Biochemist: An arginine near the target's N terminus meets both a hydrophobic and an acidic side chain of our nanobody. The target is translation initiation factor 1A from Thermoprotei.

Its sequence is: MSEVRRIRLPAEGEMLGKVIQLVGDDRARVFCADGKVRVCRIPGRYRKRMWVREGDIVLVVPWDFQPNRADIVHKYEKNEVDELRKAGFSEVLDKLEREEII

The starting nanobody is: QVKLQESGGGLVQPGGSLRLSCASSVPVSSLNILGWYRQAPGKQRELVAGIYKDGSTDYADSVKGRFTISRDDAKNTVFLQMNSLTTEDTAVYYCNAIFARGTGSTDYWGQGTQVTVSS

Co-folded model of the target and the binder:
């Protein structure tokens, strides 16, 4: 049985990324869809229920006054990544996996 | 800007059928997810059926086997074929389309079309 549901997609100001390195203190380096690597944090409201690992696909929000930094606001599970591919994000995801400029 | 226009709603008896149409101002093949939602009085809006860019489809359990979503790229139209209707299907039906990139997405909504299933 499957439910029809809308997966989380990047809203205005949000972008996809791939976690490339854990750096401690709830922070990770993320290769973002705009081609930049950012040191991103997991905000306190998510710390106990969001665990990221190298290779994970995430959704990030760059900081307004320090856009080389960002918050991780969603971690895509395996089935959600499959749904992103169905929705037409395969090329973006492939480039993120290879850490290529998008 | 994507514009969506629903049509095909109306009054129908239980057991009957209706076909909803959603005309798009842009090629439907260029949109990431297209779908139909519905909202009955006193209830939250719910997703009824979706069609992904790759053509795969999903349905709410309550409509599986009775409803079929489809897409006609030449006509820039998405359809919802609704068979074996019951009073529980009474709602306003909304067409929704999502255009998304790796750096943002936009939802587009139609105005809705009323479906009333009544004896």
């Amino acid at each position: 049985m499957s439910e029809v549901r809308r997966i989380r997609l990047p809203a205005e100001g949000e972008m996809l990324g791939k976690v490339i390195q854990l750096v401690g203190d709830d922070r990770a380096r993320v290769f973002c869809a705009d081609g930049k690597v950012r040191v991103c944090r997991i905000p306190g409201r998510y710390r106990k229920r969001m665990w990221v690992r190298e290779g994970d696909i995430v959704l990030v929000v760059p900081w307004d006054f320090q856009p080389n930094r960002a918050d991780i606001v969603h971690k895509y599970e395996k089935n959600e990544v499959d749904e992103l591919r169905k929705a037409g994000f395969s090329e973006v995801l492939d480039k993120l996996e290879r850490e290529e400029i998008i | 800007q994507v514009k969506l226009q629903e049509s095909g709603g109306g009054l129908v008896q239980p057991g009957g059928s209706l076909r909803l149409s959603c005309a798009s101002s842009v090629p439907v093949s260029s949109l990431n997810i297209l779908g139909w939602y519905r909202q009955a009085p006193g209830k939250q809006r719910e997703l009824v059926a979706g069609i992904y860019k790759d053509g795969s489809t999903d349905y709410a359990d309550s409509v599986k086997g009775r409803f079929t979503i489809s897409r006609d790229d030449a006509k820039n139209t998405v359809f919802l074929q609704m068979n074996s209707l019951t009073t529980e299907d009474t709602a306003v039906y909304y067409c929704n389309a999502i255009f998304a990139r790796g750096t943002g997405s936009t939802d587009y909504w139609g105005q809705g079309t009323q479906v009333t299933v009544s004896s």

Structural biologist: All the structures and outcomes here are computed, and none is measured. Numbering runs sequentially along each chain, without an antibody scheme, and residues belong to the nanobody unless we assign them to the target.

Biochemist: What does Y52L/G104F do? In CDR2, Y52 rests against target K86 and A87; in CDR3, G104 grazes target P10, A11 and E14.

Structural biologist: Computed binding hardly moves, so the starting design remains the incumbent, our best so far. L52 keeps only target K86, while F104 lies against target P10, A11 and E12. A loss and a gain may cancel.

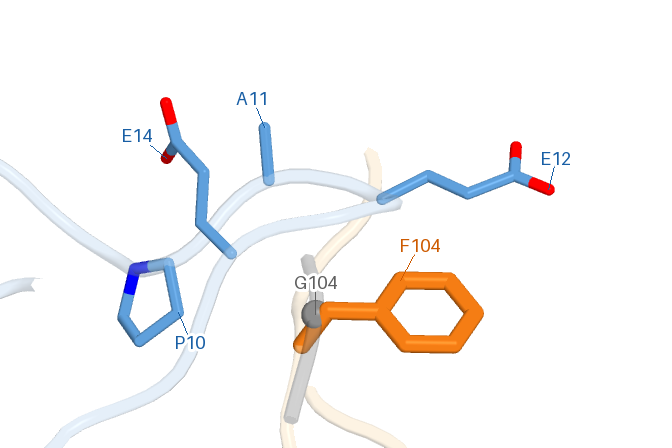
G104F beside target P10, A11, E12 and E14, with the old residue gray, the new orange and the target blue. These views use one predicted model apiece and draw its polar contacts as dashes; the discussion ignores those that don't recur across predictions.

Biochemist: And Y52D/S105Y? S105 in CDR3 hydrogen-bonds to the backbone of target P10.

Structural biologist: The modelled interaction gets weaker. No reliable pose emerges, and neither substitution can be singled out.

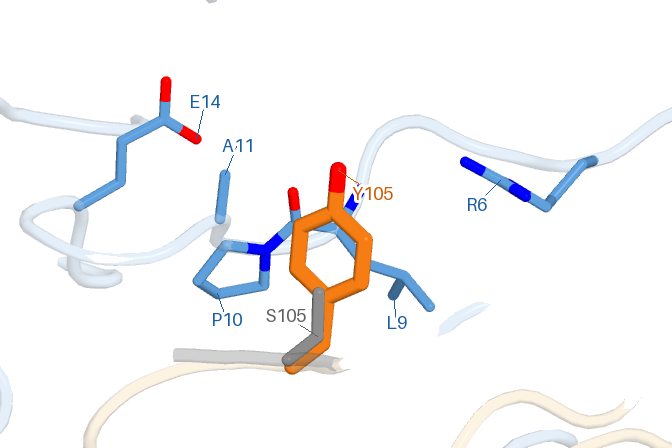
S105Y overlaid on the incumbent's pose, near target L9, P10 and A11.

Biochemist: What about D58A/I98D? D58 in CDR2 contacts target V4, and I98 in CDR3 leans on target R6 and L9.

Structural biologist: Computed binding goes down sharply, leaving the pose uncertain. I suspect the cost of putting a charge against leucine, though D58A may contribute.

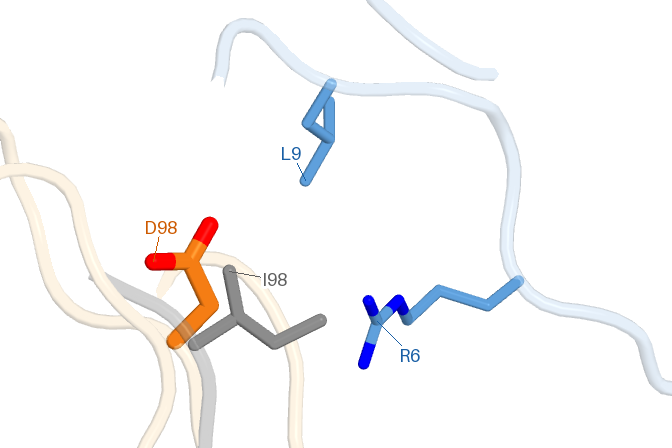
I98D overlaid on the incumbent's pose, with target R6 and L9.

Biochemist: Y52S/S105N puts small polar residues by target K86 and P10, respectively. How does it fare?

Structural biologist: It comes out far behind in the prediction, without a dependable pose. Losing the tyrosine's packing is plausible as a cause, but S105N clouds the attribution.

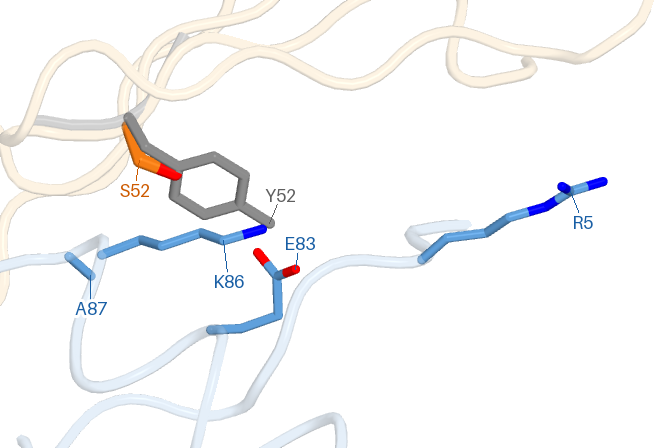
Y52S with target R5, E83, K86 and A87.

Biochemist: And Y52E alone, replacing the ring that touches target K86 and A87?

Structural biologist: That is predicted to be severely damaging, and the nanobody cannot be placed with confidence. Glutamate might seem a partner for the lysine, but it probably sacrifices packing and may be repelled by target E83.

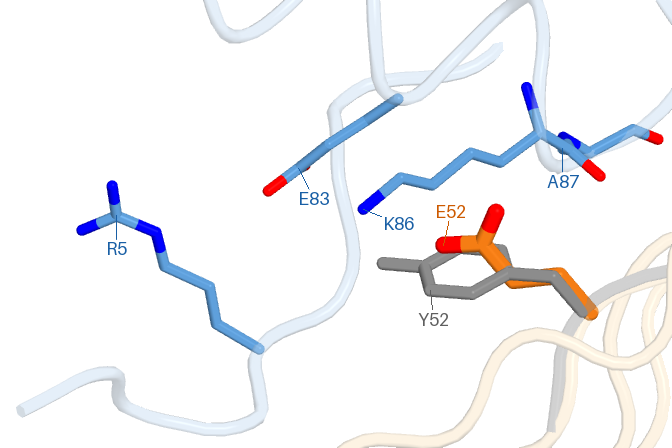
Y52E overlaid on the incumbent's pose, near target E83, K86 and A87.

Biochemist: G102 in CDR3 shares a backbone hydrogen bond with target L16. What happens with G102A?

Structural biologist: The modelled interaction gets much stronger, and this variant becomes the incumbent. Alanine keeps the bond and adds packing against target L16, a strand residue. Its methyl probably fills a little hydrophobic space and may also steady the loop.

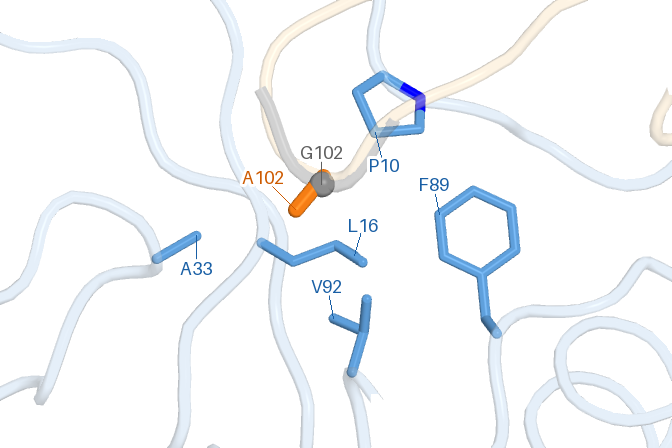
G102A among target P10, L16, A33, F89 and V92.

Biochemist: On that background, what of Y59Q/I98V? Y59 in CDR2 only brushes target V4, while I98 sits against target R6 and L9.

Structural biologist: Computed binding goes up, so both are carried forward. Q59 and V98 retain those contacts; elsewhere, I33 now meets target R6 and Y52 hydrogen-bonds to target E83. The smaller valine may let the interface settle, but neither substitution is isolated.

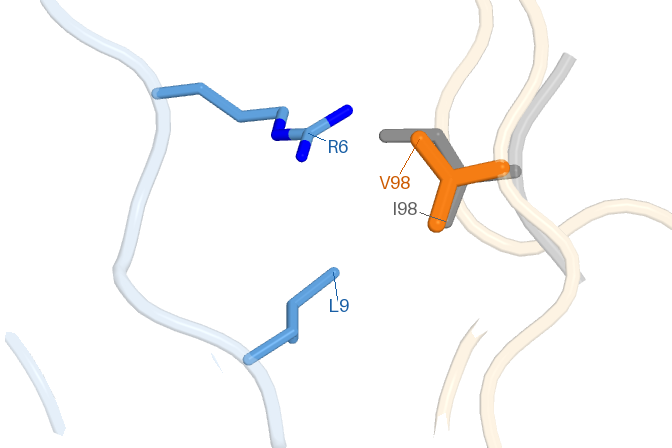
I98V beside target R6 and L9.

Biochemist: How about D54S? D54 in CDR2 touches target K86, and their backbones share a hydrogen bond.

Structural biologist: It is predicted to be tolerated, with no real gain, so the incumbent stays. Serine preserves both contacts and adds a hydrogen bond to that backbone, while N96 loses one to target R6. The charge at position 54 seems dispensable.

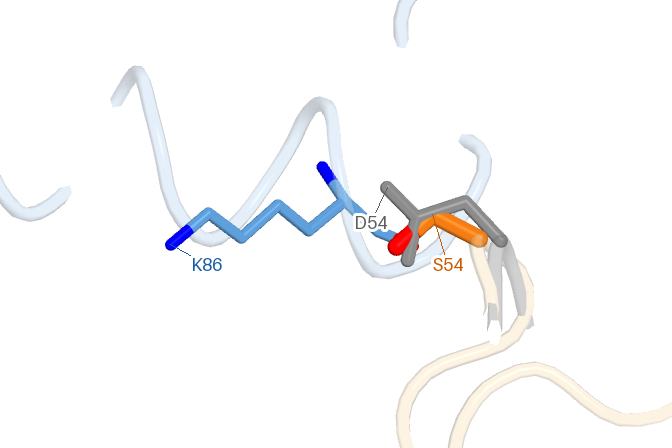
D54S next to target K86.

Biochemist: What does V98D do where valine meets target R6 and L9?

Structural biologist: The modelled interaction gets far weaker, with no trustworthy pose. Despite the arginine's charge, this spot appears to need a nonpolar partner for the leucine and the arginine's hydrocarbon stem.

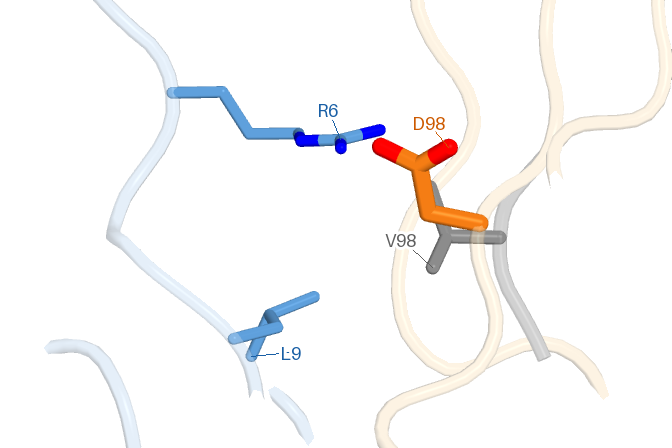
V98D overlaid on the incumbent's pose, with target R6 and L9.

Biochemist: And Y52Q/Q59Y? Y52 hydrogen-bonds to target E83 and lies against it, K86 and A87; Q59 skims target V4.

Structural biologist: This variant comes out behind in the prediction. Q52 keeps the hydrogen bond and adds one to the backbone of target A87, and Y59 remains peripheral. Packing on target E83 goes, as does the bond from N96 to target R6. Those losses may matter, but either substitution could be responsible.

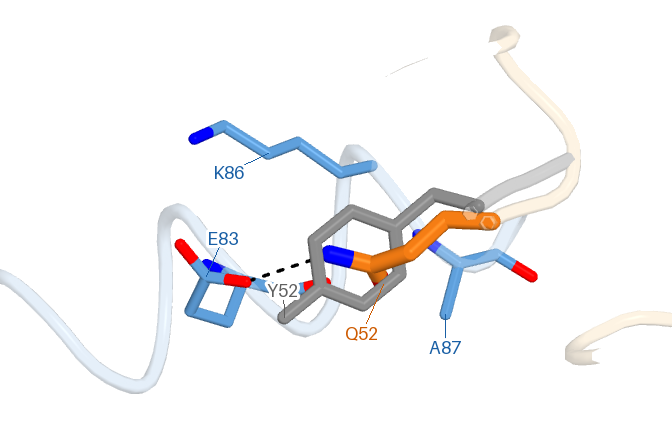
Y52Q with target E83, K86 and A87.

Biochemist: G104 lightly touches the target loop from P10 to E14. What about G104H?

Structural biologist: Computed binding is essentially unchanged, and glycine stays. Histidine also makes only glancing contact, which suggests this position contributes little.

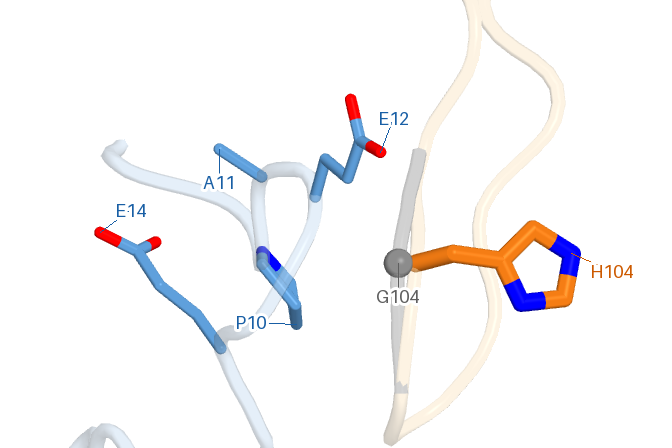
G104H near target P10, A11, E12 and E14.

Biochemist: How does N96D/A102S fare? N96 in CDR3 hydrogen-bonds to target R6, and A102 to the backbone of target L16.

Structural biologist: It is predicted to be damaging. Yet D96 forms a salt bridge with target R6, and S102 keeps the backbone bond while touching target L16 and V92. The contacts don't explain the decline; stripping water from more polar groups is one possible cost.

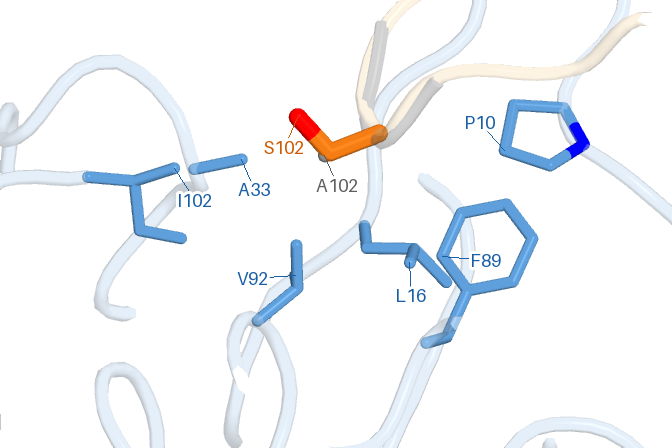
A102S among target L16, A33, F89 and V92.

Biochemist: What about G50I/Y52Q? G50 in CDR2 has no consistent target contact, while Y52 engages target E83, K86 and A87.

Structural biologist: The pair comes out ahead in the prediction and becomes the incumbent. I50 reaches target V4, and Q52 hydrogen-bonds to target E83 while resting on target K86. Since Y52Q also appears in a losing pair, the new hydrophobic contact is an appealing explanation, but G50I is not seen alone.

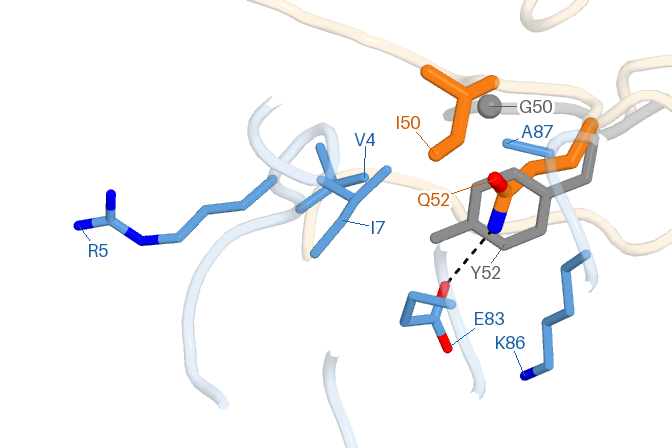
G50I/Y52Q with target V4, E83, K86 and A87.

Biochemist: And G104Y/S105F? G104 grazes the target loop where S105 bonds to the backbone of target P10.

Structural biologist: Computed binding goes down steeply. Y104 contacts target A11 and E12, and F105 covers target L9, P10 and A11, keeping the bond between backbones. However, K53 loses its packing on target A87 and G88, and D54 its backbone bond to target K86. The added bulk may lever CDR2 away from the helix.

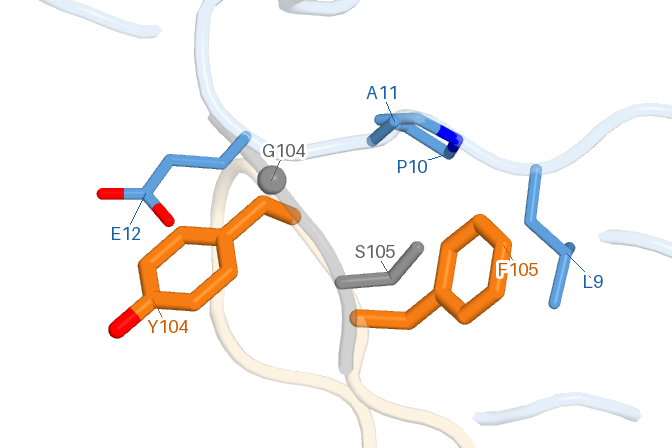
G104Y/S105F beside target L9, P10, A11 and E12.

Biochemist: What does K53S/D107T do? K53 has that packing plus a backbone bond to target K86, and D107 in CDR3 forms a salt bridge with target R6.

Structural biologist: It is predicted to be highly damaging. S53 loses target G88, T107 scarcely reaches target R6, and V98 loses that arginine too, although Y37 and I50 pick it up. The missing salt bridge is a likely cause, but shortening K53 may share the blame.

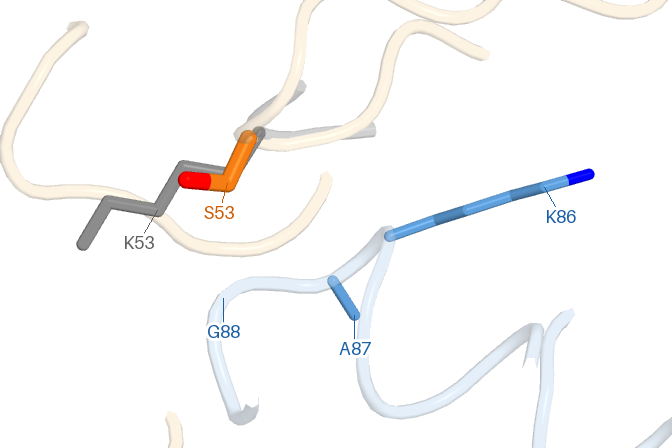
K53S with target K86, A87 and G88.

Biochemist: And V98D in this incumbent, where valine still meets target R6 and L9?

Structural biologist: It again comes out far behind in the prediction, with no convincing pose. That supports the idea that a carboxylate cannot replace nonpolar packing here.

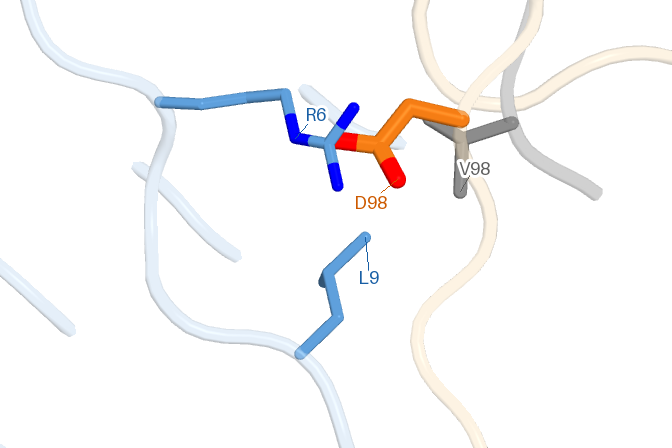
V98D overlaid on the incumbent's pose, beside target R6 and L9.

Biochemist: Which design is best overall?

Structural biologist: The one carrying G50I/Y52Q/Y59Q/I98V/G102A, which has a confidently modelled interface and far stronger predicted binding than the start.

Its sequence is: QVKLQESGGGLVQPGGSLRLSCASSVPVSSLNILGWYRQAPGKQRELVAIIQKDGSTDQADSVKGRFTISRDDAKNTVFLQMNSLTTEDTAVYYCNAVFARATGSTDYWGQGTQVTVSS

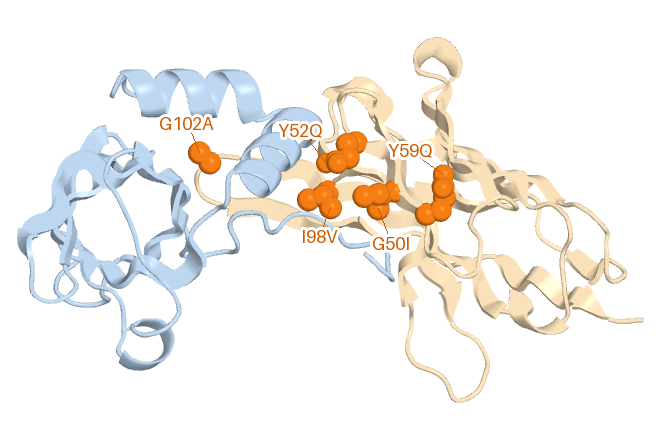
The final complex, with the target pale blue, the nanobody pale orange and the substituted side chains as orange spheres.

Biochemist: So what does this target want from a binder?

Structural biologist: The predictions favor meeting target R6 with mixed chemistry: an aliphatic residue at 98, which also covers target L9, a salt bridge from D107 and a hydrogen bond from N96. Alanine at 102, against target L16, is the clearest single gain, while S105 holds the backbone of target P10.

They also favor hydrophobic contact with target V4 from L47 and I50, and keeping the backbones of K53 and D54 bonded to target K86. At 52, tyrosine or, alongside I50, glutamine can hydrogen-bond to target E83. Position 104 and the side chain at 54 allow some latitude.

They argue most clearly against acidic residues at 52 or 98. Less certainly, because those substitutions come in pairs, they disfavor enlarging S105, giving up K53 and D107 together, or combining aspartate at 96 with serine at 102.